# Mutating a nanobody against a bacterial DUF4325 protein

The target is a bacterial protein containing a DUF4325 domain.

Target sequence: MSKIDISKDFSEYPAGRYRVDGEYSGEVFREDLLVPNLLKSDVVEIVFDGSMGYGSSFLEEAFGGLVRLGKFTKEILHQKLSLKYKEDPYLIEEVWHYIDSAKVQA

The binder is a nanobody (VHH), with starting sequence: EVQLVESGGGLVQPGGSLTLSCAASGSDVSKYLMAWYRQAPGKKRELVAGITPSGFPFYMDSVKGRFTISRDNAKNSVYLQMNSLRAEDTAVYYCTADSFFDADNDSDNYWGQGTLVTVSS

Modelled complex:
């Protein structure tokens, strides 16, 4: 089991969609932190507390992109991801919506 | 669709002040996370400040105490007051709008064309 605390391990202010938008964008989080941890561990816990700036473009790119780019299936992600956010569980529902609704891109 | 137009950039000496404005059109941005990014020549683009739909501002550490973000929803506009400017603040500044997890799960974000701020002695 590995843990990603976004505020400590990535940024207190994650924002933007693509790497060209900034170094704390959804693409950067997905490629540099999330995917490596998903490959090395059976379960990855993600803690959202402590950060601000979770726009929908960040969340969709980071998590929807796992499925859209063909890296993981939603079934596997439901087994491997543990999402934690004490202050707003609605954000967790939004993240699962992006995972569950994503289509693999050709 | 949201269109964003920045203004207020220019040349200023160190220690000076500028106010950047961002006028939004095409949609009401009151439900959006609004933010300012900047990109200096040869550097990566970086978040400077953001403001939530409820009006809660946040800032990168290097600008805290010097910059103030605000929004005026009646004018569909966002502002960045920049005080005590330094040479490292020189960059093209971009206004952005991003949905904030309520807006029908819209995941699109929008960028203005940018306004240049030059801080030079």
């Amino acid at each position: 089991m590995s843990k990603i605390d976004i505020s400590k391990d990535f940024s207190e202010y994650p924002a933007g969609r693509y790497r060209v938008d900034g170094e704390y964008s959804g693409e950067v989080f997905r490629e540099d932190l999330l995917v490596p941890n998903l490959l090395k561990s059976d379960v990855v816990e993600i803690v959202f507390d402590g950060s601000m700036g979770y726009g929908s473009s960040f969340l969709e790119e980071a998590f929807g992109g796992l499925v859209r780019l063909g890296k993981f299936t939603k079934e596997i992600l439901h087994q491997k991801l543990s999402l934690k956010y004490k202050e707003d569980p609605y954000l967790i529902e939004e993240v699962w919506h992006y995972i569950d609704s994503a289509k693999v891109q050709a | 669709e949201v269109q964003l137009v920045e203004s207020g950039g220019g040349l200023v000496q160190p220690g000076g002040s500028l106010t950047l404005s961002c006028a939004a059109s095409g949609s009401d941005v009151s439900k959006y996370l609004m933010a300012w990014y900047r990109q200096a020549p040869g550097k990566k683009r970086e978040l400077v400040a953001g403001i939530t739909p409820s009006g809660f501002p946040f800032y990168m550490d290097s600008v805290k105490g010097r910059f103030t973000i605000s929004r005026d929803n009646a004018k569909n506009s966002v502002y960045l007051q920049m005080n005590s400017l330094r040479a490292e603040d020189t960059a093209v500044y971009y206004c952005t709008a991003d949905s904030f997890f309520d807006a029908d799960n819209d995941s699109d974000n929008y960028w203005g064309q940018g306004t240049l701020v030059t801080v030079s002695s």

The site on the target combines loop residues, including Tyr13, Ala15 to Arg17 and Met52 to Gly55, with helical residues, including Asp21, Ser56, Ser57, Glu60, Leu91, Glu94, His97 and Tyr98. Numbering is sequential along each chain, without an antibody scheme.

Structures and outcomes alike are computed rather than measured, with each effect drawn from a comparison of predicted interfaces. Every candidate is made from, and judged against, the best design so far, called the working design. Residues below are the binder's unless marked as the target's.

## Candidate 1: p.Tyr59Ile and p.Ser99Gly

Problem. Tyr59 in CDR2 grazes target Tyr13, while Ser99 in CDR3 hydrogen-bonds to target Ser56, backbone to backbone. What do isoleucine at 59 and glycine at 99 do?

Solution. The pair is predicted to be beneficial and enters the working design. Ile59 still only grazes target Tyr13. Gly99 keeps the backbone bond and also bonds to the side chain of target Ser56, whose backbone Asp98 now reaches. Glycine may let the loop settle against this serine, although the mutations' effects cannot be separated.

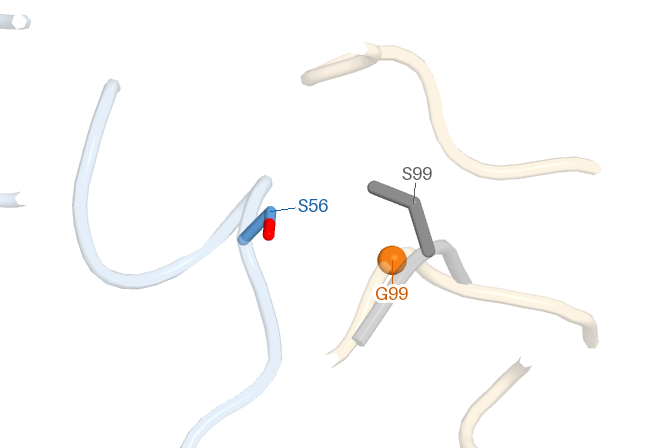
The mutation p.Ser99Gly beside target Ser56, with the old side chain gray, the new residue orange and target residues blue. In every panel, a dashed line is a polar contact in that particular model; the text goes by what most predictions agree on, which may be fewer bonds.

## Candidate 2: p.Phe100Tyr

Problem. Phe100 in CDR3 rests against target Gly53 and Tyr54. Does adding a hydroxyl to its ring matter?

Solution. The mutation is predicted to be strongly beneficial and is carried forward. Tyr100 only brushes target Tyr54 and Ser56, but Leu33 and Phe58 recover contacts with target Gly53 that the previous step lost. Better seating of those residues may contribute, since the tyrosine's own contacts hardly explain the gain.

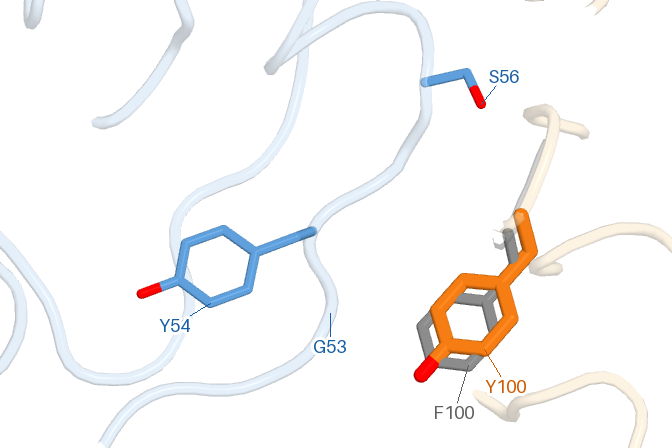
The mutation p.Phe100Tyr with target Gly53, Tyr54 and Ser56.

## Candidate 3: p.Phe101Ser and p.Ser107Ala

Problem. In CDR3, Phe101 lies against target Tyr54 and Leu91, its backbone bonding to target Glu94. Ser107 touches target Glu60 and Tyr98, its backbone bonding to target Arg17. What happens when both side chains shrink?

Solution. This candidate is predicted to be strongly deleterious and is dropped. Ser101 makes no lasting contact, whereas Ala107 keeps the old contacts and adds target Ser56 and Ser57. Losing the aromatic ring is the likelier cause, though neither mutation is tested alone.

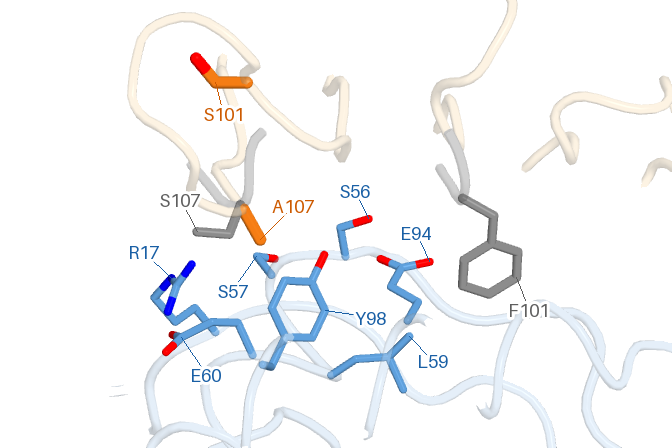
The mutations p.Phe101Ser and p.Ser107Ala among target Arg17, Ser56, Ser57, Glu60, Glu94 and Tyr98.

## Candidate 4: p.Asp106Pro

Problem. Asp106 in CDR3 makes only glancing contact with target Ser56. How does proline fare here?

Solution. Proline is predicted to be highly deleterious, so Asp106 stays. Pro106 just reaches target Arg17, the nanobody shifts, and Gly99 loses its bond to the backbone of target Ser56. Proline's restricted backbone probably reshapes the loop, disturbing contacts several residues away.

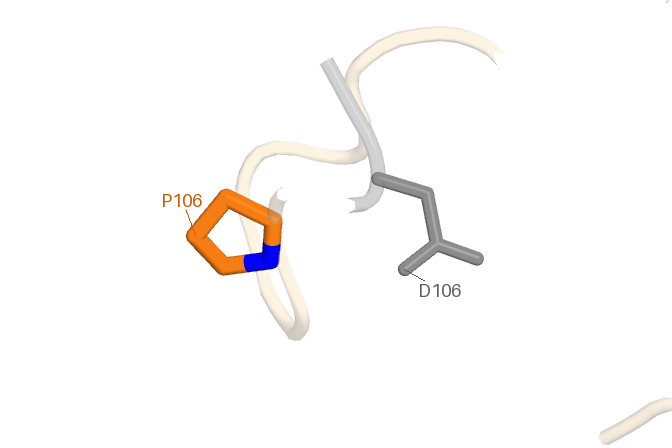
The mutation p.Asp106Pro, with the old binder laid onto the new pose.

## Candidate 5: p.Leu33Glu and p.Phe58Tyr

Problem. Leu33 in CDR1 touches target Gly53, and Phe58 in CDR2 covers target Tyr13, Met52 and Gly53. What follows from glutamate at 33 and tyrosine at 58?

Solution. Together they are predicted to be strongly deleterious, and neither is kept. The nanobody cannot be placed reliably, so its contacts are unknown. Burying a charge against target Gly53 could be costly, but the tyrosine may share the blame.

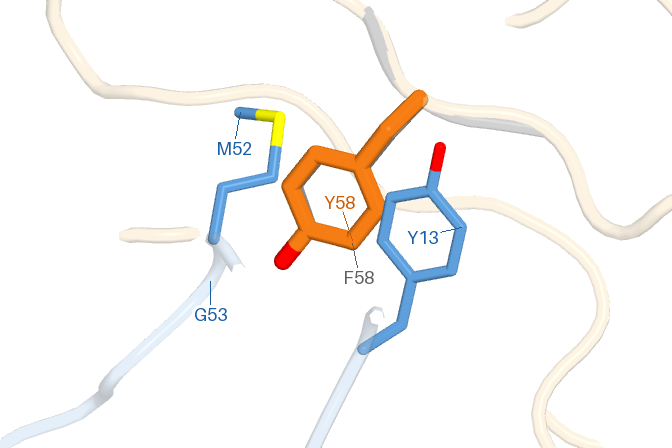
The mutation p.Phe58Tyr, laid onto the earlier pose, with target Tyr13, Met52 and Gly53.

## Candidate 6: p.Leu33Pro and p.Asp98Asn

Problem. Leu33 meets target Gly53. Asp98 in CDR3 sits against target Gly55 and hydrogen-bonds to the target's Ser56 backbone and Ser57 backbone and side chain. What do proline at 33 and asparagine at 98 bring?

Solution. The prediction is strongly deleterious, with no dependable placement, and the working design stands. Proline may distort CDR1, and asparagine swaps a hydrogen-bond acceptor for a donor while removing the charge. Either could be responsible.

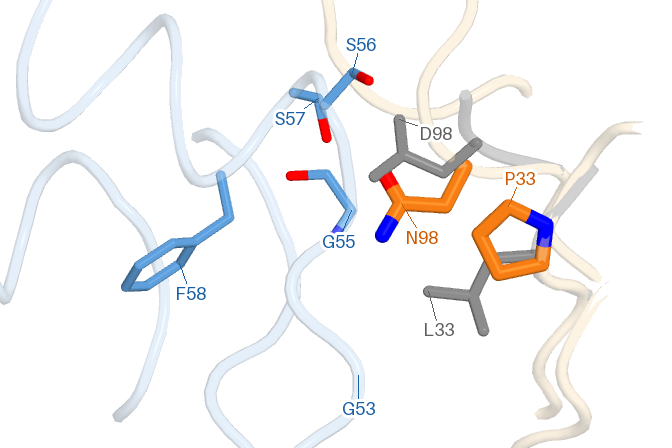
The mutations p.Leu33Pro and p.Asp98Asn, laid onto the earlier pose, with target Gly53, Gly55, Ser56 and Ser57.

## Candidate 7: p.Phe101Glu

Problem. The ring of Phe101 contacts target Tyr54 and Leu91. What is the effect of glutamate in its place?

Solution. Glutamate is predicted to be severely deleterious and is discarded. No trustworthy arrangement of the complex emerges. The mutation probably sacrifices hydrophobic packing while bringing negative charge near target Asp88 and Glu94.

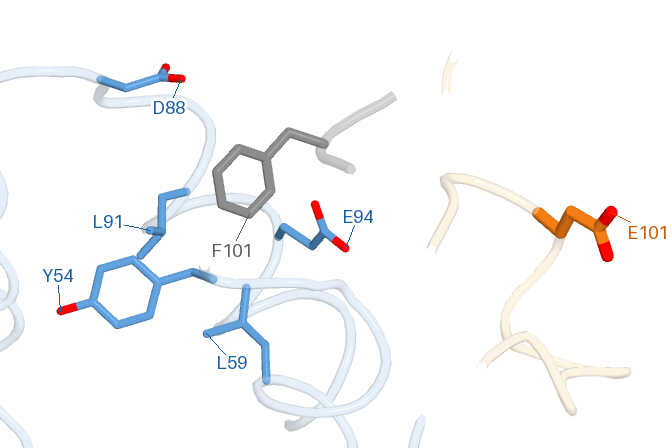
The mutation p.Phe101Glu, laid onto the earlier pose, with target Tyr54, Leu59, Asp88, Leu91 and Glu94.

## Candidate 8: p.Gly99Asn

Problem. Gly99 holds target Ser56 through backbone hydrogen bonds. What does an amide side chain change?

Solution. Asparagine is predicted to be deleterious, and glycine remains. Asn99 preserves those bonds, but Asp98 loses its bond to the backbone of target Ser56. Tyr100 and Ser107 gain some packing, suggesting that the side chain nudges the loop into a slightly different fit.

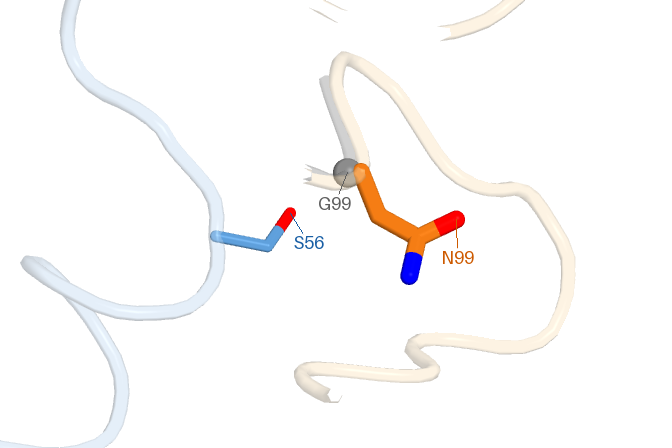
The mutation p.Gly99Asn next to target Ser56.

## Candidate 9: p.Asp98Tyr

Problem. Asp98 nestles against target Gly55 and hydrogen-bonds to target Ser56 and Ser57. How does an aromatic residue compare?

Solution. Predicted to be strongly deleterious, tyrosine is not adopted, and the nanobody's position becomes uncertain. The target's serines lie at the start of a helix, where exposed backbone NH groups suit a small carboxylate. A bulky, uncharged ring probably cannot cap the helix in this way.

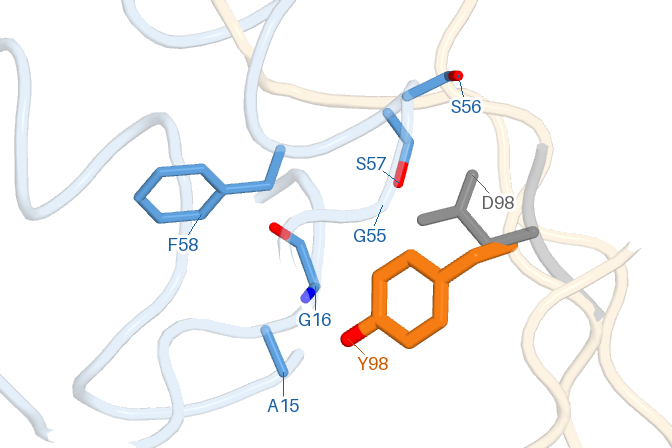
The mutation p.Asp98Tyr, laid onto the earlier pose, with target Ala15, Gly16, Gly55, Ser56 and Ser57.

## Candidate 10: p.Ser107Ala and p.Asn109Asp

Problem. Ser107 contacts target Arg17, Glu60 and Tyr98, while Asn109 in CDR3 touches and hydrogen-bonds to target Ser57. What results from alanine at 107 and aspartate at 109?

Solution. The combination is predicted to be beneficial and becomes the working design. Asp109 trades its hydrogen bond for a salt bridge with target Arg17, despite the like charge of nearby target Asp21. Ala107 adds packing against target Ser56, and Ala103 engages target His97. The salt bridge is a plausible contributor, but the gain belongs to the pair.

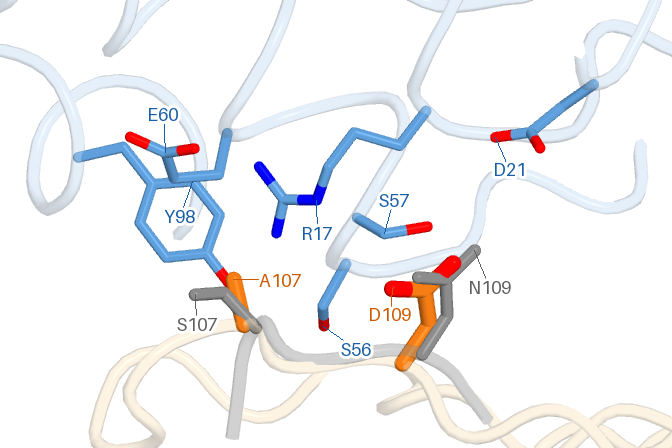
The mutations p.Ser107Ala and p.Asn109Asp with target Arg17, Asp21, Ser56, Ser57, Glu60 and Tyr98.

## Candidate 11: p.Asn105Leu

Problem. Asn105 in CDR3 hydrogen-bonds to target Ser56 and Tyr98. What happens with a nonpolar side chain of similar size?

Solution. Leucine is predicted to be neutral, so Asn105 stays. Leu105 merely skims target Tyr98, and Ala103 loses its bond to target His97. The lost bonds may be worth little overall, perhaps because water can replace them.

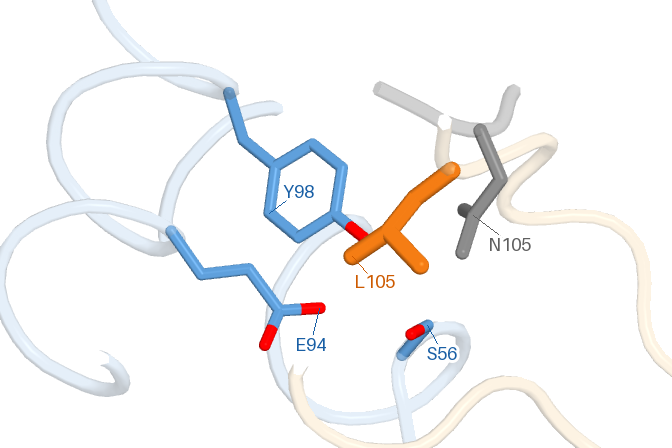
The mutation p.Asn105Leu near target Ser56, Glu94 and Tyr98.

## Candidate 12: p.Phe58Asn

Problem. Phe58 spans target Tyr13, Met52 and Gly53. How does the smaller, polar asparagine perform?

Solution. The exchange is predicted to be neutral, leaving the working design unchanged. Asn58 still meets target Tyr13 and Met52, though not target Gly53. The ring appears dispensable here.

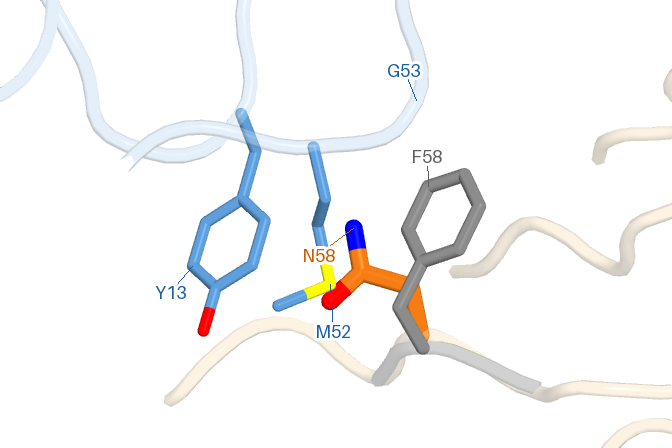
The mutation p.Phe58Asn with target Tyr13, Met52 and Gly53.

## Candidate 13: p.Gly99Leu

Problem. The backbone of Gly99 bonds to target Ser56. What does a branched hydrophobic side chain do there?

Solution. Leucine is predicted to be strongly deleterious and is set aside. The bonds survive, but Leu33 and Phe58 lose target Gly53, and framework Leu47 loses target Ala15. As with asparagine, added bulk seems to disturb the fit elsewhere.

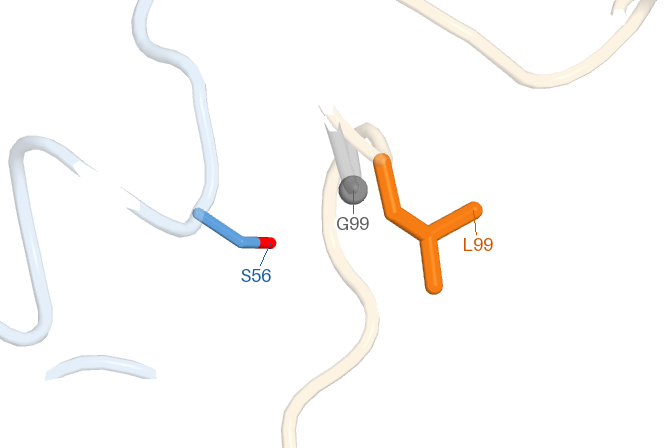
The mutation p.Gly99Leu beside target Ser56.

## Candidate 14: p.Asn105Gln

Problem. The amide of Asn105 bonds to target Ser56 and Tyr98. Does lengthening it by one carbon matter?

Solution. The predicted effect is neutral, and asparagine is retained. Gln105 gives up those bonds and only brushes target His97. Together with the leucine result, this suggests a tolerant position.

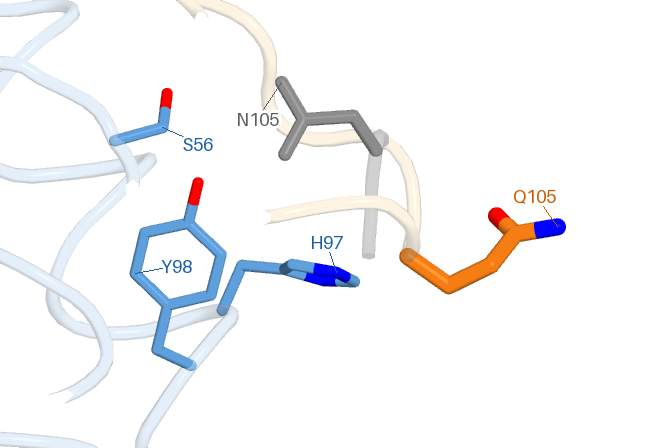
The mutation p.Asn105Gln with target Ser56, His97 and Tyr98.

## Candidate 15: p.Leu33Asp and p.Gly99Ala

Problem. Leu33 rests on target Gly53, and Gly99 bonds to target Ser56. What comes of aspartate at 33 with alanine at 99?

Solution. This pair is predicted to be highly deleterious and is rejected. With no reliable model of the complex, contacts cannot explain why. A buried charge at 33 and crowding at 99 are both possible.

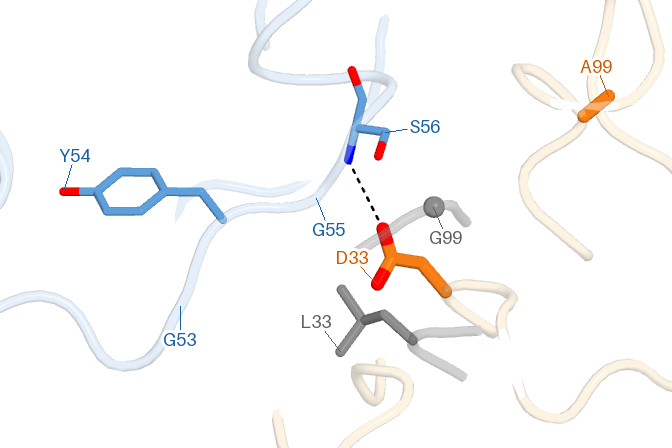
The mutations p.Leu33Asp and p.Gly99Ala, laid onto the earlier pose, with target Gly53 to Ser56.

## Candidate 16: p.Phe58Gln and p.Gly99Ser

Problem. Phe58 touches target Tyr13, Met52 and Gly53, while Gly99 pairs with target Ser56. How does glutamine at 58 combine with the original serine at 99?

Solution. The candidate is predicted to be deleterious and is not kept. Gln58 loses target Gly53, Ser99 keeps the backbone bonds, and Phe101 loses its bond to target Glu94. Earlier single mutations point toward position 99, though this pair cannot prove it.

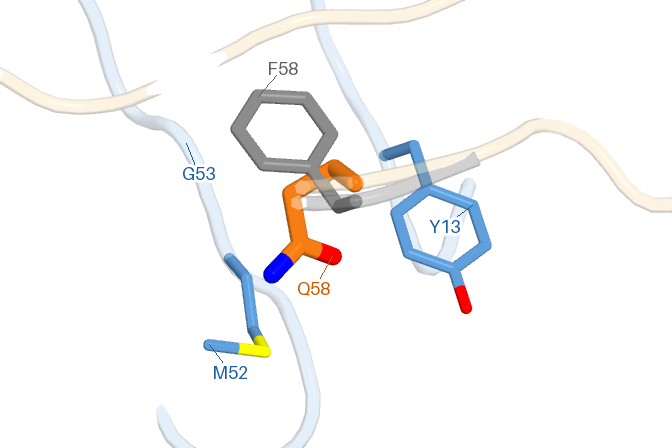
The mutation p.Phe58Gln with target Tyr13, Met52 and Gly53.

## What this target wants from a binder

The best design is candidate 10, carrying p.Tyr59Ile, p.Ser99Gly, p.Phe100Tyr, p.Ser107Ala and p.Asn109Asp. It is predicted to be far better than the start, with a confidently modelled interface.

Final sequence: EVQLVESGGGLVQPGGSLTLSCAASGSDVSKYLMAWYRQAPGKKRELVAGITPSGFPFIMDSVKGRFTISRDNAKNSVYLQMNSLRAEDTAVYYCTADGYFDADNDADDYWGQGTLVTVSS

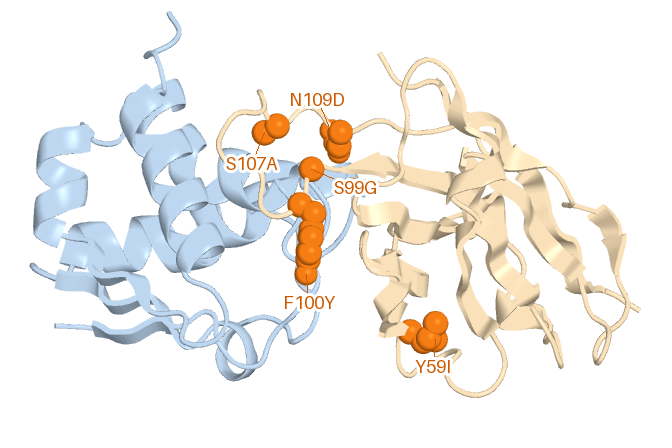
The final complex, with the target pale blue, the binder pale orange and side chains that differ from the start as orange spheres.

The predictions favor a CDR3 fitted closely around target Ser56 and Ser57: a small carboxylate at 98, glycine at 99, tyrosine at 100 and a hydrophobic ring at 101 against target Leu91. Alanine at 107 and aspartate at 109, both engaging target Arg17, are favored as a pair.

Leu33 covers target Gly53 and seems worth keeping, although it is never mutated alone. The framework adds untested support, with Tyr37 and Leu47 on target Ala15, and Arg45 and Trp111 on target Asp21. Positions 58 and 105 tolerate the single mutations tried.

The predictions argue against bulk at 98 or 99, an acid at 101 and proline at 106, and, less certainly, against serine at 101 and an acid or proline at 33.